Interviewer: How does a binder grip a surface where greasy side chains lie among charged ones, when burying the first is favorable and burying the second can be costly? Our target is a NUDIX domain-containing protein from Streptosporangiales.

Its sequence is: MTREKSMPQLTFAQKAVIVDRDRILLVRKSAADPHNPGLWELPGGRLKTPMEPLAEQITREVLEETGFHVVPDQIIDLWDWQMPVGREIVRVIAVSRLCRVLGDPGKPCRARDDYLDEQAWHPLGLLGGLDVIPSQKPTMQRLPELIPSLSG

The starting 67-residue minibinder is: SKKEEKVLKKFDKLKEKFKKGEIDDDEFLKEAQILFIEFFEVTKDKNEFLDVLESFKEALREKFKKK

Predicted structure:
């Protein structure tokens, strides 16, 4: 019946930059993913509701995707992208936050409940050669400069 | 409009508080989300919304780099 509104729908996401020394934890889309097969991304996700407590949202998403409990800290970056949802365009505003693992970064505290294909620690200096989901390339390209500054 | 101007003023105030360290990152993100929703509801021009979004991203990056 009518054209949708010209303004895109707005949604928000938090992504975790989980740091251990000079490495960050990333997750990989499965080979069967219809959009981004085999591509790496930061753990995290879109808010389910607008007023969801932010620290709880990011820690829940990280636990589900990686099996780690983390403590979120400072904002590292902010970016946005558009994605189609049916006939509409949605604009996502995302922030990344520095996160640290509670416990041993070599041992997830429990099995992942919402597993992507794989997870791995990636050296910050090698991110430039990594196959990353397009929507996250801008922030991923900035991380080596951002993280050393923050950790210094 | 007056509604848009009020929200823009709130953005300025929020950015100032964050730069001064008067609010932490959780509070900053919470308030920013509310303000983006509020502005999205009152603006009639998506280009104006995108301009404000870009301005906010620039302010965050400037504050982040200075820290």
């Amino acid at each position: 019946m009518t054209r949708e509104k010209s303004m895109p729908q707005l949604t928000f996401a938090q992504k975790a930059v989980i740091v251990d020394r000079d490495r960050i934890l990333l997750v990989r889309k499965s080979a069967a993913d219809p959009h981004n097969p085999g591509l790496w991304e930061l753990p995290g996700g879109r808010l389910k509701t607008p007023m969801e407590p932010l620290a709880e949202q990011i820690t829940r998403e990280v636990l589900e995707e990686t099996g780690f409990h983390v403590v979120p800290d400072q904002i590292i970056d902010l970016w946005d992208w558009q994605m189609p949802v049916g006939r509409e365009i949605v604009r996502v505003i995302a922030v990344s936050r520095l996160c640290r693992v509670l416990g041993d970064p070599g041992k997830p505290c429990r099995a992942r409940d919402d597993y992507l294909d794989e997870q791995a620690w990636h050296p910050l200096g090698l991110l430039g050669g990594l196959d990353v989901i397009p929507s996250q390339k801008p922030t991923m390209q900035r991380l080596p400069e951002l993280i050393p500054s923050l950790s210094g | 409009s007056k509604k848009e101007e009020k929200v823009l003023k709130k953005f300025d105030k929020l950015k100032e508080k964050f730069k001064k360290g008067e609010i932490d990152d959780d509070e900053f993100l919470k308030e920013a989300q509310i303000l983006f929703i509020e502005f999205f509801e009152v603006t009639k021009d998506k280009n104006e919304f995108l301009d404000v979004l870009e301005s906010f991203k620039e302010a965050l990056r400037e504050k982040f780099k200075k820290k």

Designer: The binder lays its second and third helices across the target's strands. All structures and outcomes here are computed rather than measured, with each mutation's effect inferred from a predicted interface.

Interviewer: Call the best design so far the parent. Can the binder mutation K46E out-bind it?

Designer: Yes, it is predicted to, and K46E is kept. On helix 3, K46 has no steady partner. E46 forms a salt bridge with target R91, hydrogen-bonds to Q82 and rests against M7 and P8. An acid probably suits that arginine's neighborhood better than another positive charge.

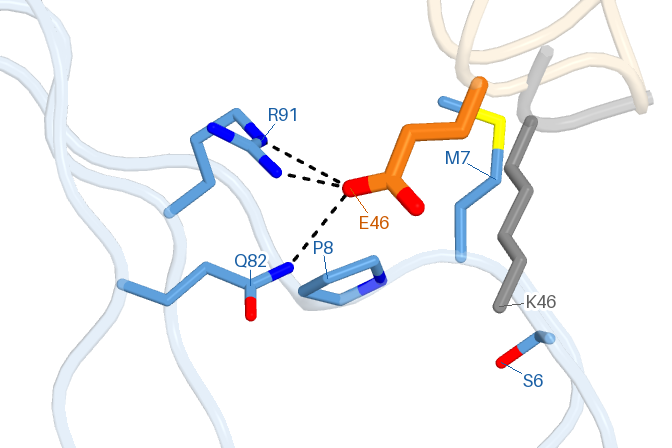
K46E near target M7, P8, Q82 and R91, with the old side chain gray, the new one orange and target residues blue. Each close-up shows one of several predicted models, with close polar atoms joined by dashes; only those that persist from model to model count as bonds in the text.

Interviewer: Were the binder to carry Q33I, E41R and L53H, how would it fare?

Designer: Far worse than the parent, by prediction. Q33 originally touches target F12, L53 meets target L78, D80 and I93, and E41 has no lasting contact. The variant cannot be placed reliably. Burying a polar histidine may hurt, but this trial cannot separate the mutations.

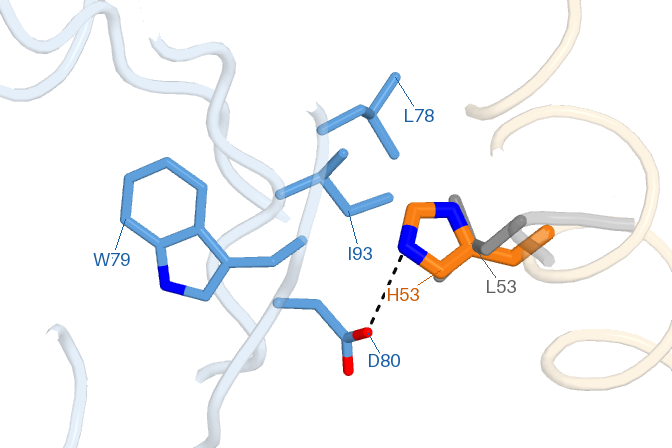
L53H with target L78, W79, D80 and I93.

Interviewer: True or false: a variant with D25F, F40L and K57W binds about as well as the parent?

Designer: False; predicted binding is far worse. In the parent, D25 hydrogen-bonds to the backbone of target I75, F40 lies along target M7 through L10, and K57 meets target L78 and W79. Phenylalanine cannot make that hydrogen bond, though without a dependable structure the cause stays open.

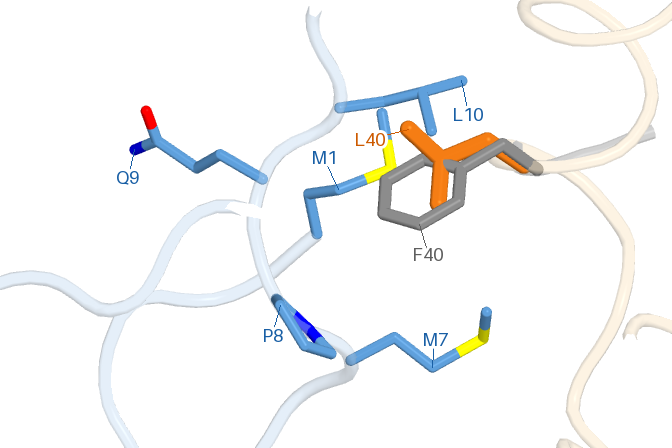
F40L, overlaid on the parent's pose, with target M7, P8, Q9 and L10.

Interviewer: Can E46K, L60Y and K67L together beat the parent?

Designer: No, they fall far short in the prediction. Y60 keeps leucine's contact with target I75 and adds a backbone hydrogen bond, while the binder's terminal position 67 stays unengaged. E46K surrenders the bridge to target R91 and the bond to Q82, and undoing that earlier gain probably contributes.

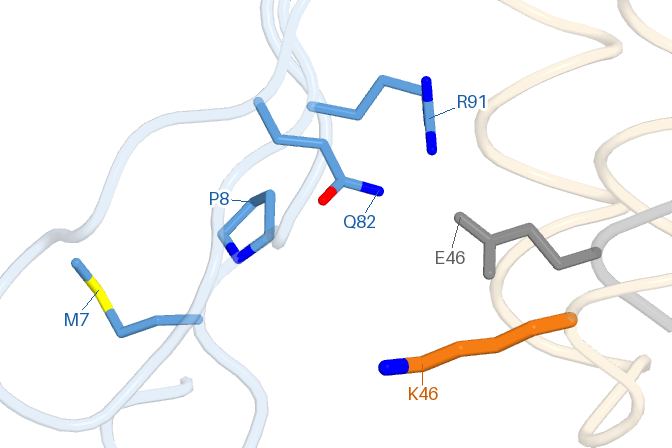
E46K with target M7, P8, Q82 and R91.

Interviewer: How would the binder fare with F36V alone?

Designer: It is expected to bind far worse. From helix 2, F36 spans target F12 and I93, whereas valine reaches only F12. The small, branched side chain likely leaves a hollow over this hydrophobic patch, and it is also less suited to a helix.

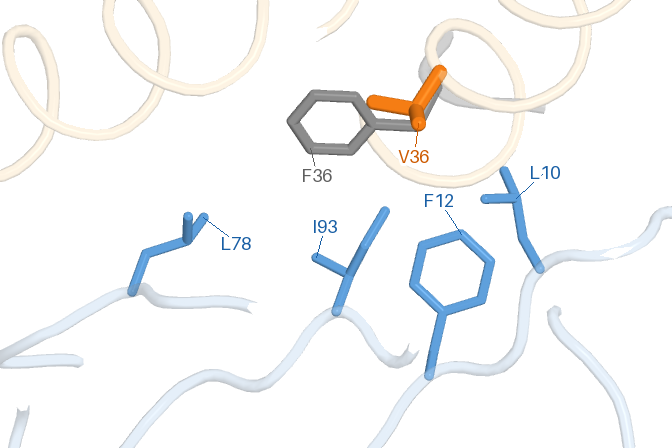
F36V with target L10, F12, L78 and I93.

Interviewer: Suppose I claim that F49M and the parent bind about equally.

Designer: True, as modelled. F49, on helix 3, touches target M7, L10 and I93, and methionine retains only M7. The contacts don't explain why that loss costs so little. A tie leaves the parent unchanged.

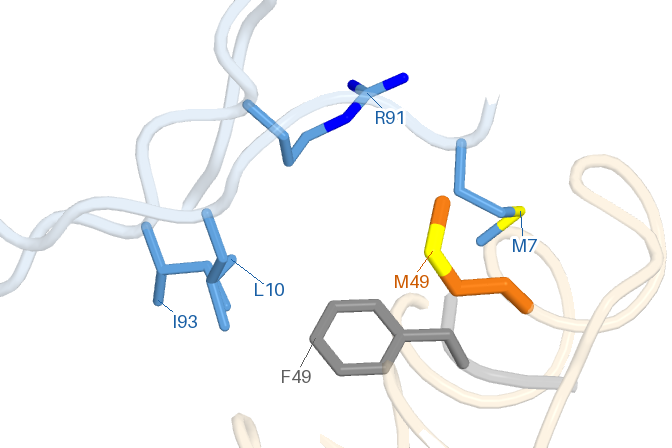
F49M with target M7, L10, R91 and I93.

Interviewer: Can F40P with K67N out-bind the parent?

Designer: No, the prediction is a tie. F40 covers target M7 through L10, while proline keeps just M7. The binder's previously free end now grazes target Q74 through N67. Proline usually strains a helix, so this part of helix 2 seems forgiving.

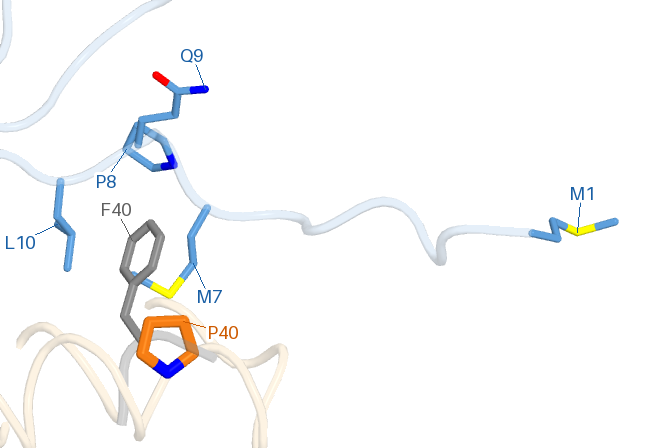
F40P with target M7, P8, Q9 and L10.

Interviewer: Were the binder to carry F64M, how would it compare?

Designer: Predicted binding improves, making this the new parent. Near the end of helix 3, F64 leans on target L146. Methionine meets target I75 instead, and binder F56 gains contact with target L78. A nonaromatic side chain may let the helix settle more comfortably.

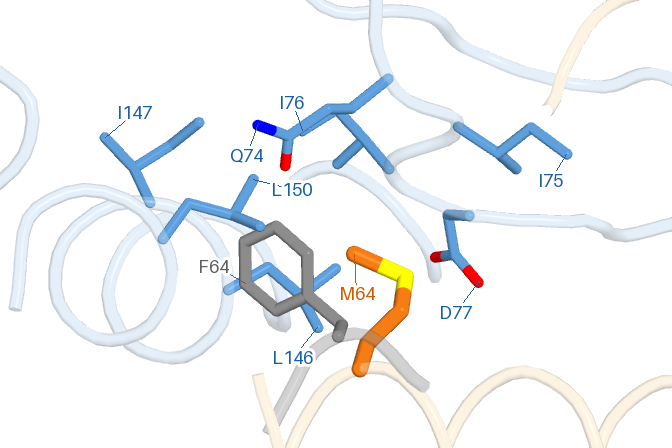
F64M with target I75, I76, L146 and L150.

Interviewer: True or false: F40M leaves binding about the same?

Designer: True, according to the prediction, so F40 stays. Methionine preserves the ring's contacts with target M7 and L10 but drops P8, again suggesting that an aromatic ring is optional here.

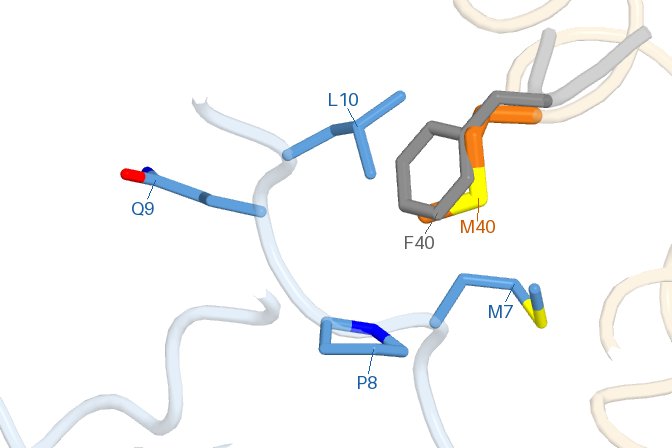
F40M with target M7, P8, Q9 and L10.

Interviewer: Can M64L improve on the parent?

Designer: No, it ties in computed binding, and M64 remains. Leucine touches target I76 where methionine touches I75. Either aliphatic side chain appears to suit these neighboring isoleucines.

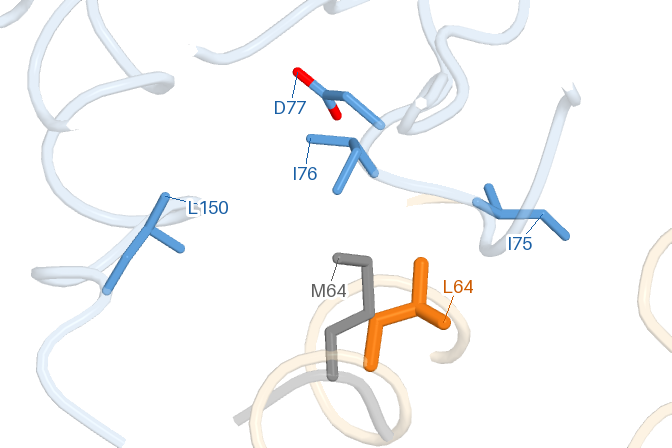
M64L with target I75, I76, D77 and L150.

Interviewer: How would a binder with Q33M and L50Q fare?

Designer: Better, the prediction says, and both carry forward. On helix 2, M33 keeps glutamine's contact with target F12 and extends to L47 and P50. On helix 3, Q50 trades leucine's contact with target R91 for a hydrogen bond to D80. Each plausibly matches its surroundings better, one greasy and one polar, but neither is tested alone.

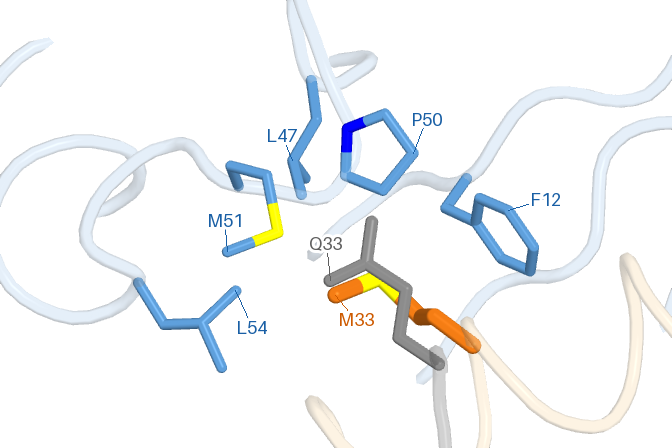
Q33M with target F12, L47, P50, M51 and L54.

Interviewer: My claim is that D25F, L29W and F36V together match the parent. Is that true?

Designer: False; modelled binding is far worse. F25 touches target L54, I75 and V95 but loses aspartate's backbone hydrogen bond. W29 gives up leucine's contacts with target Q14 and I75 and gains F12, L47 and I93. V36 only brushes target L10 and I93, losing F12. F36V is already damaging alone, and the added bulk nearby apparently fails to compensate.

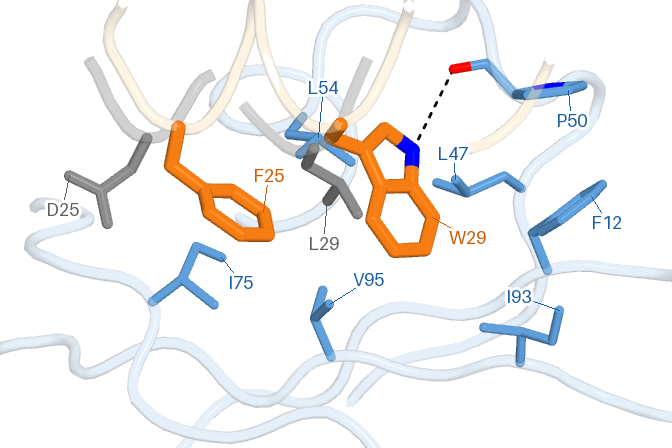
L29W and D25F with target F12, L47, L54, I75, I93 and V95.

Interviewer: Can a variant with L29K, L53I and K67G out-bind the parent?

Designer: No, it is predicted to fall far short. The parent's L29 nestles among target Q14, L54, I75 and V95, and its L53 lies against target L78 and D80. Lysine would bring a charge into a mostly hydrophobic patch. That is only a suspicion, since the mutations come together and no trustworthy arrangement emerges.

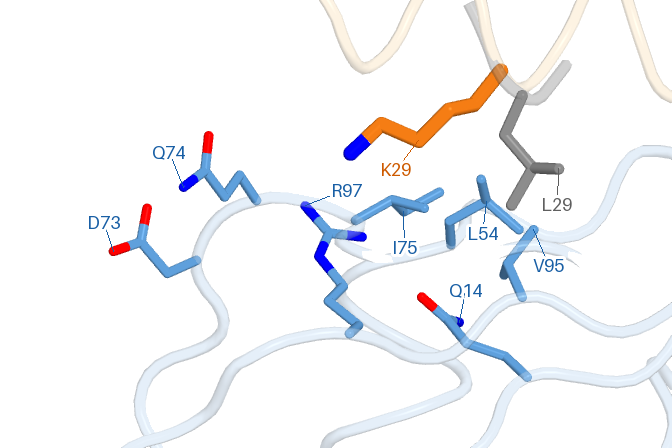
L29K with target Q14, L54, I75, V95 and R97.

Interviewer: Were the binder to carry F56L, K57R and R61Y, what would you expect?

Designer: Better predicted binding, so all three join the parent. Along helix 3, L56 sits against target L78, which F56 only skims. R57 replaces lysine's packing on target L78 with a hydrogen bond to its backbone, though it stays near the like-charged R142. Where R61 has no steady partner, Y61 hydrogen-bonds to target D77 and R142 and touches L146. The credit belongs to the set.

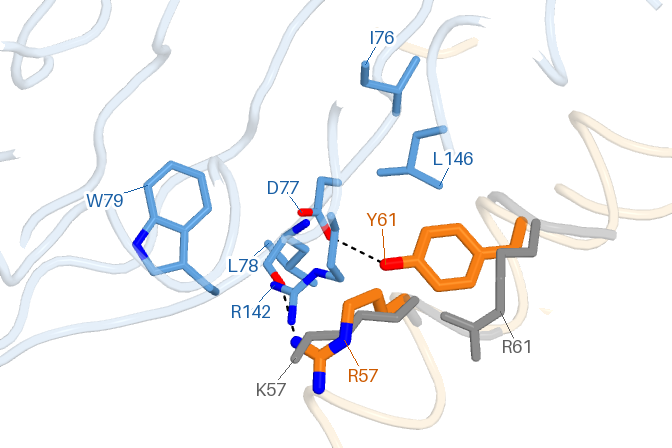
K57R and R61Y with target D77, L78, R142 and L146.

Interviewer: True or false: Y61V and the parent bind about equally?

Designer: True in the prediction, and Y61 stays. Valine loses the hydrogen bonds to target D77 and R142 and scarcely reaches L146, while binder R57 gains packing on target L78. Tyrosine's bonds therefore look dispensable, perhaps because they merely replace bonds to water.

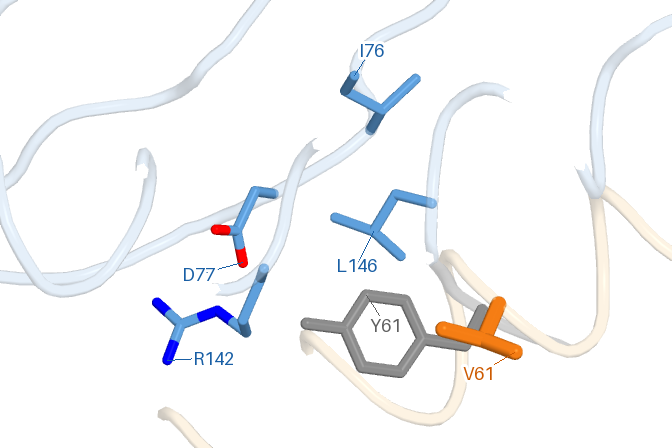
Y61V with target I76, D77, R142 and L146.

Interviewer: Can F49Y beat the parent?

Designer: No, it is a computed tie and is not kept. Tyrosine retains the ring's contacts with target D80, R91 and I93 and adds a hydrogen bond to D80. Binder Q50 loses its own bond to that aspartate, so the two effects may cancel.

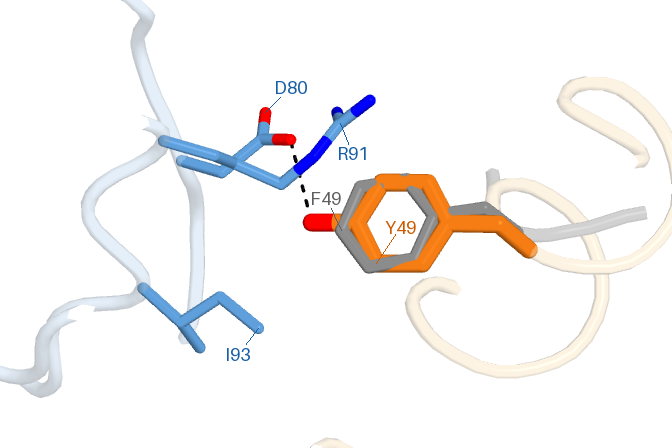
F49Y with target D80, R91 and I93.

Interviewer: How would I37H, F49E and Y61Q fare together?

Designer: Worse than the parent, as modelled. On helix 2, H37 keeps isoleucine's contact with target F12 but exchanges P50 for L10. E49 abandons the ring's packing for a salt bridge to target R91, while binder E46 loses its own. Q61 still touches target L146, without tyrosine's hydrogen bonds. Sacrificing hydrophobic contact just to relocate a salt bridge may be a poor trade.

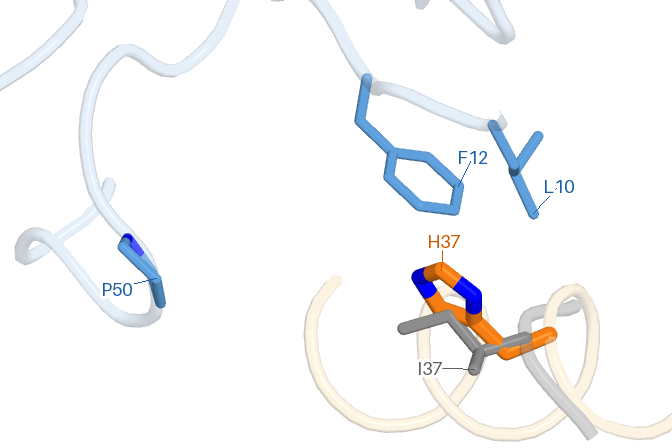
I37H with target L10, F12 and P50.

Interviewer: Suppose I claim that F36Y with F40Y binds about as well as the parent.

Designer: False; it is predicted to bind worse. Y36 still meets target F12 and I93. Y40 keeps target L10, adds M7 and P8, and hydrogen-bonds to R91 and the P8 backbone, while binder F49 loses target D80. These contacts don't readily explain the decline, though burying a hydroxyl at binder position 36 could be costly.

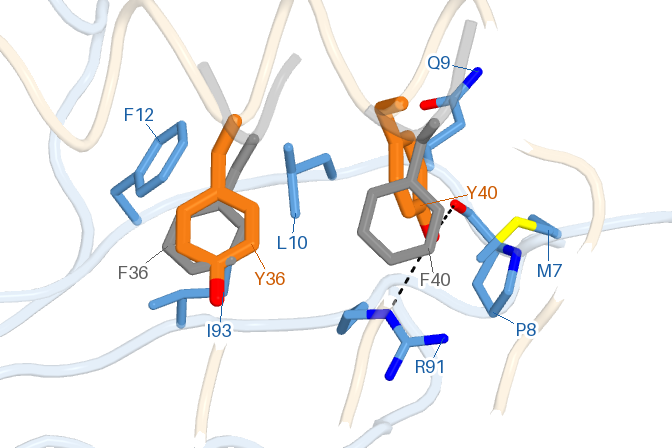
F40Y and F36Y with target M7, P8, L10, F12, R91 and I93.

Interviewer: Which design comes out best overall?

Designer: The one carrying Q33M, K46E, L50Q, F56L, K57R, R61Y and F64M. It is predicted to bind far better than the start, with a confidently modelled interface.

Its sequence is: SKKEEKVLKKFDKLKEKFKKGEIDDDEFLKEAMILFIEFFEVTKDENEFQDVLESLREALYEKMKKK

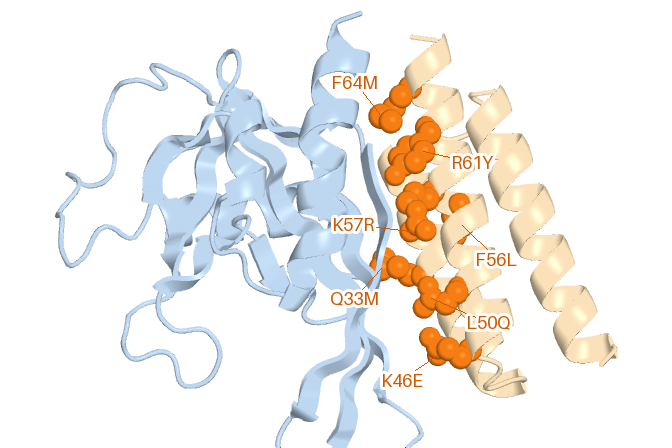
The final complex, with the target pale blue, the binder pale orange and side chains that differ from the start as orange spheres.

Interviewer: What does this target want from a binder?

Designer: The predictions favor a hydrophobic center with polar partners around it. The clearest requirement is phenylalanine at binder position 36, over target F12 and I93. Binder L29, M33, I37, L53 and L56 extend that greasy face, though their evidence comes from combined mutations. At the edges, single mutations support an acid at binder position 46, facing target R91, and methionine or leucine at binder position 64. The best design also hydrogen-bonds through D25, Q50 and R57 to the target's I75 backbone, D80 and L78 backbone, respectively.

Binder positions 40, 49 and 61 tolerate some variety, and extra hydrogen bonds there bring no clear predicted gain. The predictions argue against shrinking binder F36 or restoring K46 and, less certainly, against replacing D25 with phenylalanine or putting polar side chains into the hydrophobic face.